Shaping a nanobody against a HicB-like antitoxin

A phenylalanine on a strand marks this site, with a proline-bearing loop nearby and acidic residues scattered around it. The target is a HicB-like antitoxin domain-containing protein from Pseudomonadota, and the binder is a 120-residue nanobody. Every structure here is computed, and every verdict on binding is a prediction from a modelled interface, not a measurement.

Target sequence: MIYPIVIETGSETRAFSVIVPDLPGCFSAGDTFDESVNCAAEAITSWIEEAIENGQNVPFPSSLDQLRAGSEWIGPDWIWGFVAVNPALFDESVERIKITLPRRILARLDRRARKENETRSGMIAKLALTV

Starting nanobody: QVQLQESGGGLVQPGGSLRLSCAASGSISRHNMMGWYRQTPGNQRELVATITTGGLKYYADSLKGRFTISRENAENTVYLQMNSLKPEDTAIYYCKYEQELSRSGIAKYWGQGTQVTVSS

Here is the predicted structure of the unmutated complex.
Amino acid sequence: MIYPIVIETGSETRAFSVIVPDLPGCFSAGDTFDESVNCAAEAITSWIEEAIENGQNVPFPSSLDQLRAGSEWIGPDWIWGFVAVNPALFDESVERIKITLPRRILARLDRRARKENETRSGMIAKLALTV
Amino acid sequence: QVQLQESGGGLVQPGGSLRLSCAASGSISRHNMMGWYRQTPGNQRELVATITTGGLKYYADSLKGRFTISRENAENTVYLQMNSLKPEDTAIYYCKYEQELSRSGIAKYWGQGTQVTVSS
């Protein structure tokens, strides 16, 4: 999936800032253009994961033409771009995997899963979502 | 760590105005976003407005034209000017601060909230 982004052009005294019109409150920034754009994909991923965890709808990307037609982000201060996000973020299908862990580590995982009323697989998924 | 101090809420009549402020202190990054969310009982927090250190503003569509966000970077303070207030604007307003961390993604901090009540 590809989200249009809006970049405020920066300078030596101003940061490059990025917003995502389809994702309210999604933000990234950097001292350089490249830094701000590189961080935007992570920001979009984080926004989408949080929305899914909270049971909120994730807006589909709008067309660039639609967003530009109704926007105030026209002119030399604004650069429009695109950020691709991994479609697997939206894939709730299950994949069977095999892993090998030291017995001591597996015991820790299972104790935490029991304490939090989770299956082993559920605990692994929960830990992967933790920052 | 970042601490947020909100002020400016209260009771106001329909059509009135309020100005909320939120000062951030602690480990403040050069590049951050501050903003306001609001929440009514039984509902999720909804975005009101955000502003970056560079001045890039975003408003919820339903509030555009009535609310204005601004900030003072020297004091890391964000303001929300709310005009033409309506009873449906009654909510707890939360300040939010976000900054990017190079290895940890995005750090997010919330204020304690300030009540805004619009009633005759």
């Amino acid at each position: 999936m590809i989200y249009p982004i809006v970049i405020e052009t920066g300078s030596e005294t101003r940061a490059f800032s990025v917003i995502v019109p389809d994702l309210p409150g999604c933000f990234s920034a950097g001292d350089t253009f490249d830094e701000s754009v590189n961080c935007a994909a992570e920001a979009i991923t984080s926004w989408i994961e949080e929305a899914i965890e909270n049971g909120q709808n994730v807006p589909f990307p709008s067309s660039l033409d639609q967003l530009r037609a109704g926007s105030e982000w026209i002119g030399p201060d604004w650069i429009w771009g695109f950020v691709a996000v991994n479609p697997a973020l939206f894939d709730e299908s299950v994949e069977r995997i095999k892993i090998t862990l030291p017995r001591r580590i597996l015991a820790r995982l299972d104790r935490r899963a029991r304490k939090e009323n989770e299956t082993r697989s559920g605990m692994i998924a929960k830990l992967a979502l933790t920052v | 760590q970042v601490q947020l101090q909100e002020s400016g809420g209260g009771l106001v009549q329909p059509g009135g105005s309020l100005r909320l402020s939120c000062a951030a202190s602690g480990s403040i990054s050069r590049h951050n976003m501050m903003g306001w969310y609001r929440q009514t009982p039984g509902n999720q927090r909804e975005l009101v407005a955000t502003i970056t250190t560079g001045g890039l503003k975003y408003y919820a569509d339903s509030l555009k034209g009535r609310f204005t966000i601004s900030r003072e970077n020297a004091e890391n303070t964000v303001y929300l000017q709310m005009n033409s207030l309506k009873p449906e604007d009654t909510a707890i307003y939360y300040c939010k601060y976000e900054q990017e961390l190079s290895r940890s993604g995005i750090a997010k901090y919330w204020g304690q909230g300030t009540q805004v009540t619009v009633s005759s």

Numbering runs sequentially along each chain and follows no antibody scheme. Mutations are always in the nanobody, and the residues they touch are the target's. Each mutant is compared with the parent sequence, the best design so far.

We begin in CDR2 with T53R and K57R. Thr53 has no steady contact, and Lys57 only grazes Trp73. The predicted outcome is a large gain of affinity, and this mutant becomes the parent sequence. Arg53 still has no steady partner, but the backbone of Arg57 hydrogen-bonds to Trp73. The binder's Arg30 gains contacts with target Arg14 and Ala15, while packing on target Ser17 and Ser28 is lost. The binder may settle better overall, though neither mutation can be credited alone.

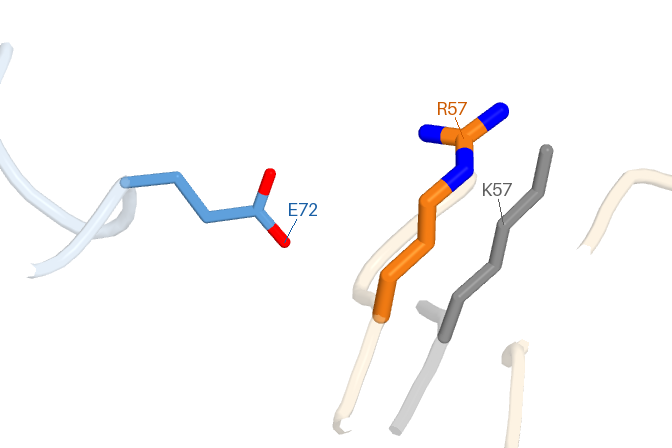
K57R near target Glu72, with the old side chain gray, the new one orange and the target blue. The close-ups each come from a single predicted structure, whose polar contacts are dashed; the description keeps to bonds found in a majority of the models.

Next come Y58I and E100D. Tyr58, in CDR2, packs against Ile19, Pro21, Pro24 and Trp73 and hydrogen-bonds to the Pro21 backbone. Glu100, in CDR3, touches Cys39 and bonds to the Ala29 backbone. The pair is predicted to disfavor binding strongly and is dropped. No reliable pose emerges. Isoleucine lacks tyrosine's ring and hydroxyl, and aspartate has less reach than glutamate, so either could be responsible.

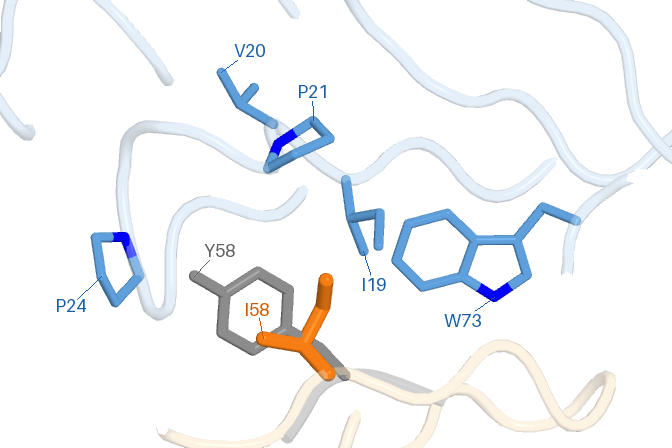
Y58I beside target Ile19, Pro21, Pro24 and Trp73.

I106Y replaces a CDR3 isoleucine resting on Phe27. This mutant's modelled grip is much looser, so the parent sequence stays. Tyr106 touches Phe27, Ser28 and Ala43, but the binder's Arg30 loses its contacts with target Arg14 and Ala15. In this setting, accommodating the ring may cost contacts elsewhere.

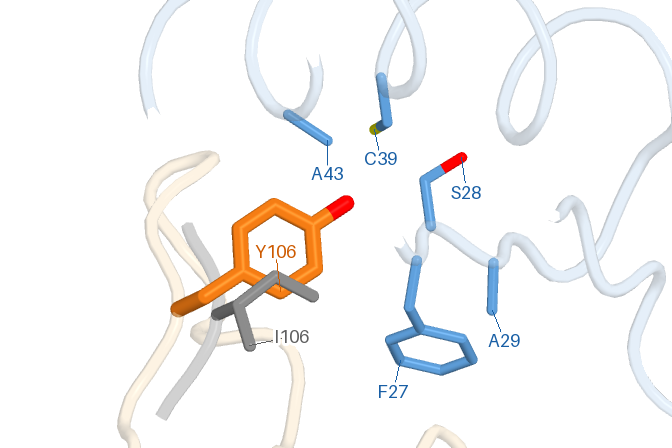
I106Y with target Phe27, Ser28 and Ala43.

L56H alters a CDR2 leucine lying against Glu8, Ile19, Trp73 and Trp78. The predicted hold loosens sharply, and the mutation is discarded. The model cannot place the binder with confidence. A polar ring probably suits this largely greasy patch less well than leucine does.

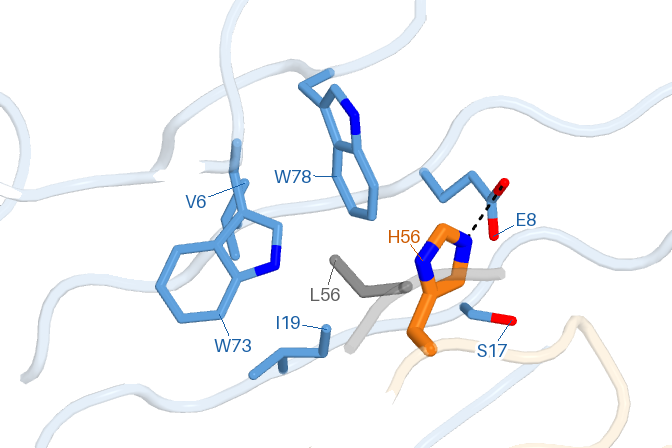
L56H among target Glu8, Ile19, Trp73 and Trp78.

Another mutant combines R30K, L56F, Y58E and K108T. Besides the Leu56 and Tyr58 packing, it touches two salt bridges: Arg30 in CDR1 to Asp31, and Lys108 in CDR3 to Glu50. The prediction is a large loss of affinity, and nothing is kept. With no trustworthy pose, blame cannot be divided, though threonine cannot form a salt bridge and glutamate is an unlikely partner for prolines.

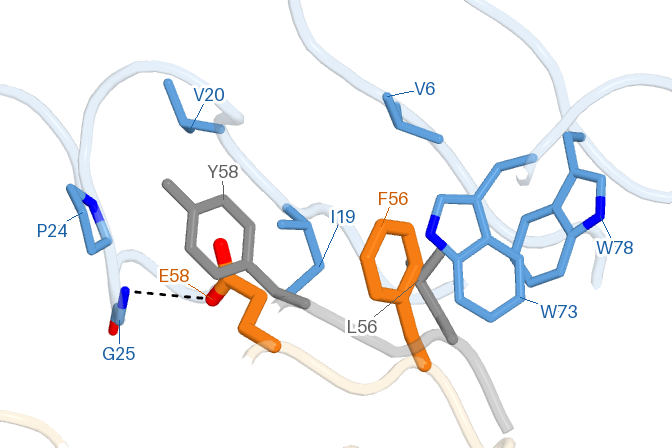
L56F and Y58E near target Ile19, Pro24, Trp73 and Trp78.

Now take M33V, G55F, E100R and I106Y. Met33, in CDR1, packs on Gly25 and Phe27, and the Gly55 backbone bonds to Glu8. Glu100 contacts Ala29 and Cys39, and Ile106 contacts Phe27. Together the mutations are predicted to favor binding, and all enter the parent sequence. Val33 stays on Phe27, while Phe55 only brushes Glu8 and Trp78. Arg100 keeps the Ala29 backbone bond and forms a salt bridge with Glu35. Tyr106 packs on Phe27 and Ser28 and also bonds to the Ala29 backbone, though the binder's Arg30 loses its bond to target Arg14. The charge reversal plausibly suits this acidic surface, but it is not tested alone. Since I106Y fared badly by itself, its effect evidently depends on the accompanying mutations.

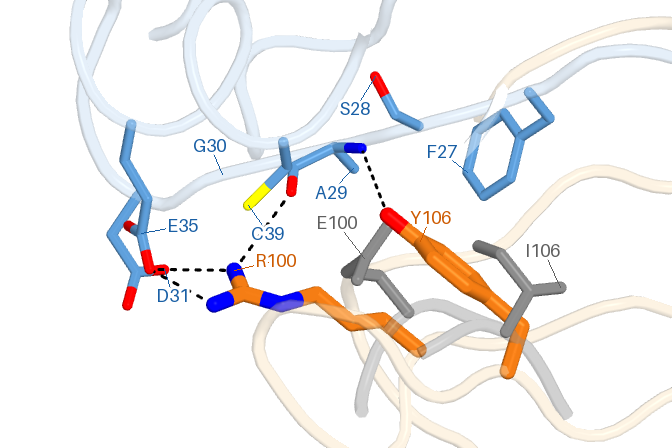
E100R and I106Y with target Phe27, Ser28, Ala29 and Glu35.

G54L and K108R change a CDR2 glycine that skims Glu8, Arg14 and Trp78, and the lysine paired with Glu50. The computed grip is far looser, and both are set aside. No dependable pose is found. Arginine preserves the charge, so crowding by leucine is a reasonable but unproven suspect.

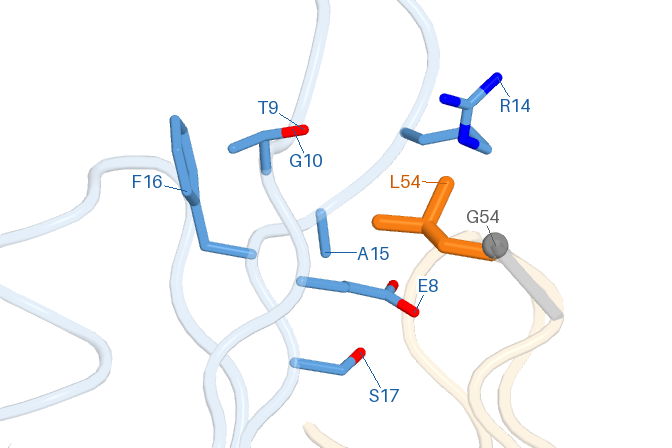
G54L, laid onto the parent's pose, near target Glu8, Arg14 and Ser17.

R57M and R100H replace the arginines that contact Trp73 and, in CDR3, Ala29 and Glu35. The predicted hold weakens greatly, leaving the parent sequence in place. The pose is uncertain. Both mutations remove positive charge facing an acidic target, which may explain the result.

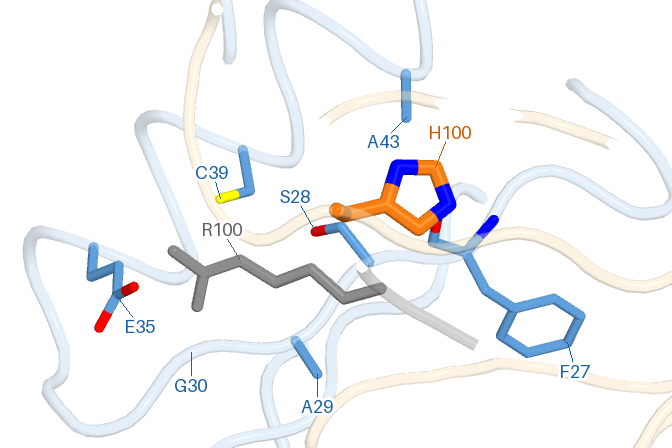
R100H near target Ala29, Glu35 and Cys39.

H31F, R53Y, G54H and Y58L arrive together. His31, in CDR1, packs on Ala15 and Ala29 and hydrogen-bonds to Asp31. Arg53 has no steady partner, Gly54 skims the surface, and Tyr58 lies on the prolines. A large loss of affinity is predicted, and the set is dropped. There is no convincing pose to inspect, but neither Phe31 nor Leu58 could make its predecessor's side-chain hydrogen bond.

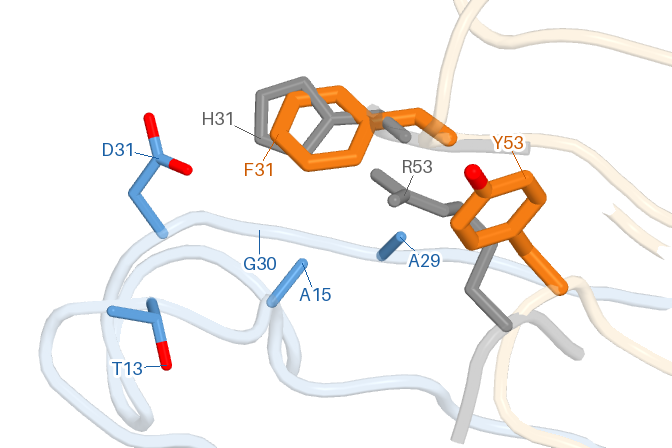
H31F and R53Y near target Thr13, Ala15, Ala29 and Asp31.

L56S and Y59A shrink two CDR2 residues. Leu56 now packs on Val6, Glu8, Ile19 and Trp78, whereas Tyr59 hardly reaches Glu72. In the model, the pair strongly disfavors binding and is not kept. The binder finds no settled position, perhaps because small, polar serine leaves the hydrophobic patch uncovered.

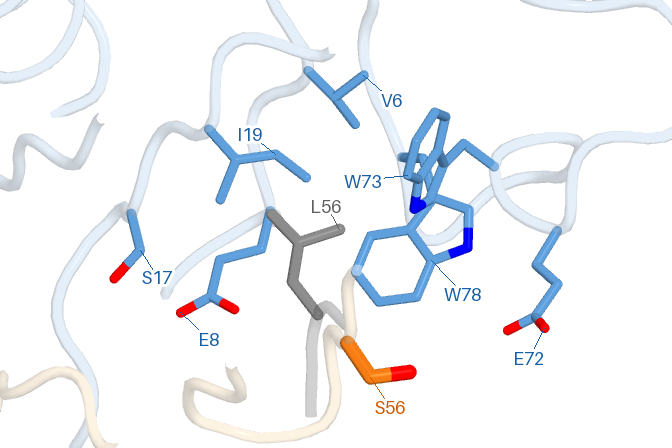
L56S, laid onto the parent's pose, with target Val6, Ile19 and Trp78.

R57P changes the residue whose backbone bonds to Trp73. Its predicted grip is much looser, so Arg57 stays. The bond survives, and the binder's Lys64 gains a salt bridge with target Glu72, while its Gln44 stops packing on target Gln56. These contacts do not explain so large a drop. Lost charge or a constrained backbone may matter.

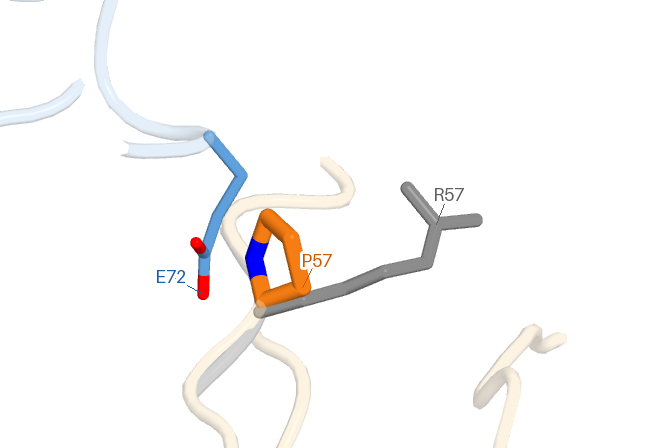
R57P near target Glu72.

The next mutant carries V33Y, R53K, Y58D and S104R. Val33 sits on Phe27, Arg53 lacks a steady contact, Tyr58 covers the prolines, and Ser104 in CDR3 grazes Glu42. The modelled hold loosens greatly, and none is retained. No reliable pose results. Aspartate in place of the Tyr58 ring is one plausible cause, and extra bulk at position 33 is another.

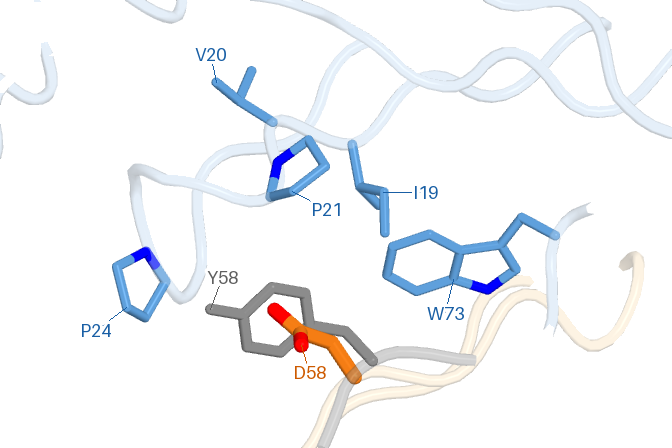
Y58D beside target Ile19, Pro21, Pro24 and Trp73.

G54H and Y58S revisit the same CDR2 positions, joined in CDR3 by E98D and R103T. Glu98 packs on Phe27, and Arg103 on Cys39. The predicted outcome is a large loss of affinity, so the parent sequence stands. The model offers no confident placement. Three side chains shorten at once, which probably sacrifices packing.

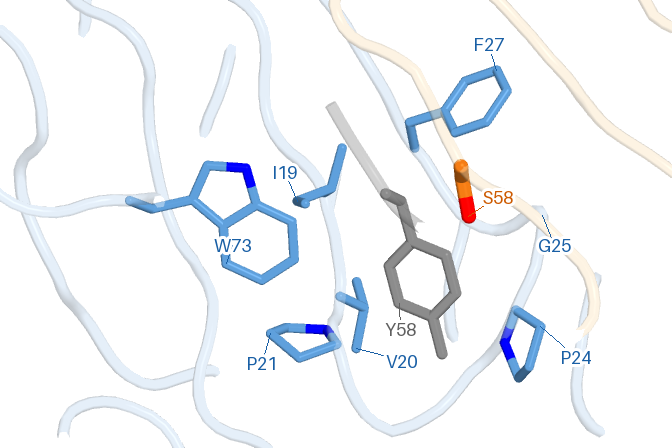
Y58S near target Ile19, Pro21, Pro24 and Trp73.

G54D changes only the glycine skimming Glu8, Arg14 and Trp78. It is predicted to disfavor binding strongly and is discarded. The pose shifts, leaving Asp54 in faint contact with Thr13, Arg14, Ala15 and Ser17. CDR3 gains contacts with target Glu42, Ala43 and Ser46, but the binder's Thr52 loses target Glu8 and Ser17, and its Gln44 loses a bond to target Gln56. As leucine and histidine also appear here only in poorer mutants, this turn may not accommodate a side chain.

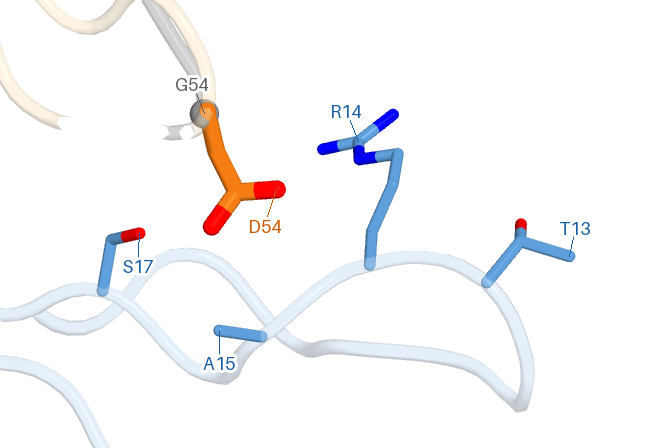
G54D, with the old binder laid onto the new pose, near target Thr13, Arg14, Ala15 and Ser17.

H31K replaces the histidine that touches Ala15 and Ala29 and bonds to Asp31. The predicted grip is tighter, and the mutation is kept. Lys31 retains that packing, adds Gly30 and forms a salt bridge with Asp31. The binder's Arg30 and Arg53 bond to the backbones of target Arg14 and Thr13, and its Arg100 packs on target Cys39, although Tyr106 loses its bond to Ala29. A full positive charge probably complements the aspartate better than a mostly neutral histidine.

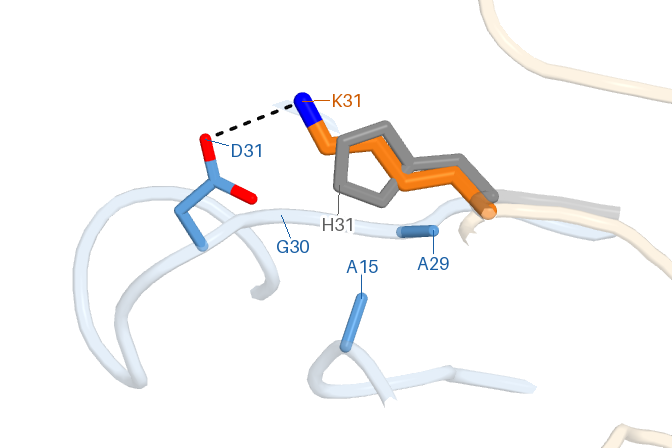
H31K with target Ala15, Ala29, Gly30 and Asp31.

This mutant is the best overall, with a confidently modelled interface and much stronger predicted binding than the start. It carries H31K, M33V, T53R, G55F, K57R, E100R and I106Y.

Final nanobody: QVQLQESGGGLVQPGGSLRLSCAASGSISRKNVMGWYRQTPGNQRELVATITRGFLRYYADSLKGRFTISRENAENTVYLQMNSLKPEDTAIYYCKYEQRLSRSGYAKYWGQGTQVTVSS

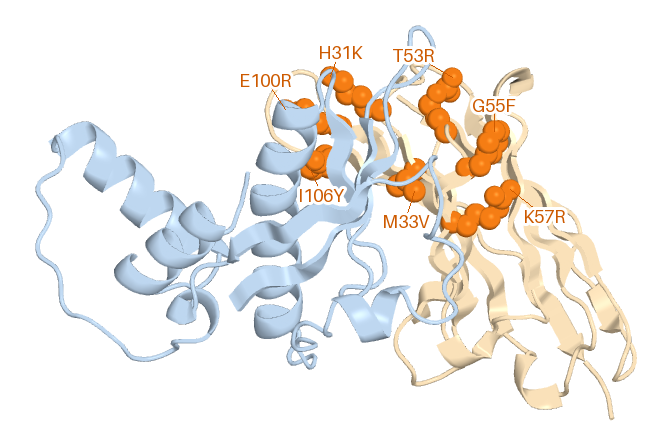
The final complex, with the target pale blue, the binder pale orange and side chains that differ from the start as orange spheres.

The predictions favor a binder that meets this target's acidic residues with positive charge: Arg30 and Lys31 at Asp31, and Lys108 at Glu50. They also favor keeping Arg57 near Trp73 and Arg100 against Ala29 and Cys39. Hydrophobic packing comes from Leu56 on Val6, Ile19 and Trp78, and from Tyr58 on Pro21 and Pro24, where it also bonds to the backbone. Every mutant replacing Tyr58 fares much worse, though each carries other mutations too. The binder's Val33, Glu98 and Tyr106 cover target Phe27, with that tyrosine favored only alongside its companion mutations. The predictions argue against a side chain at position 54, a polar residue at 56, proline at 57 and loss of the aromatic ring at 58.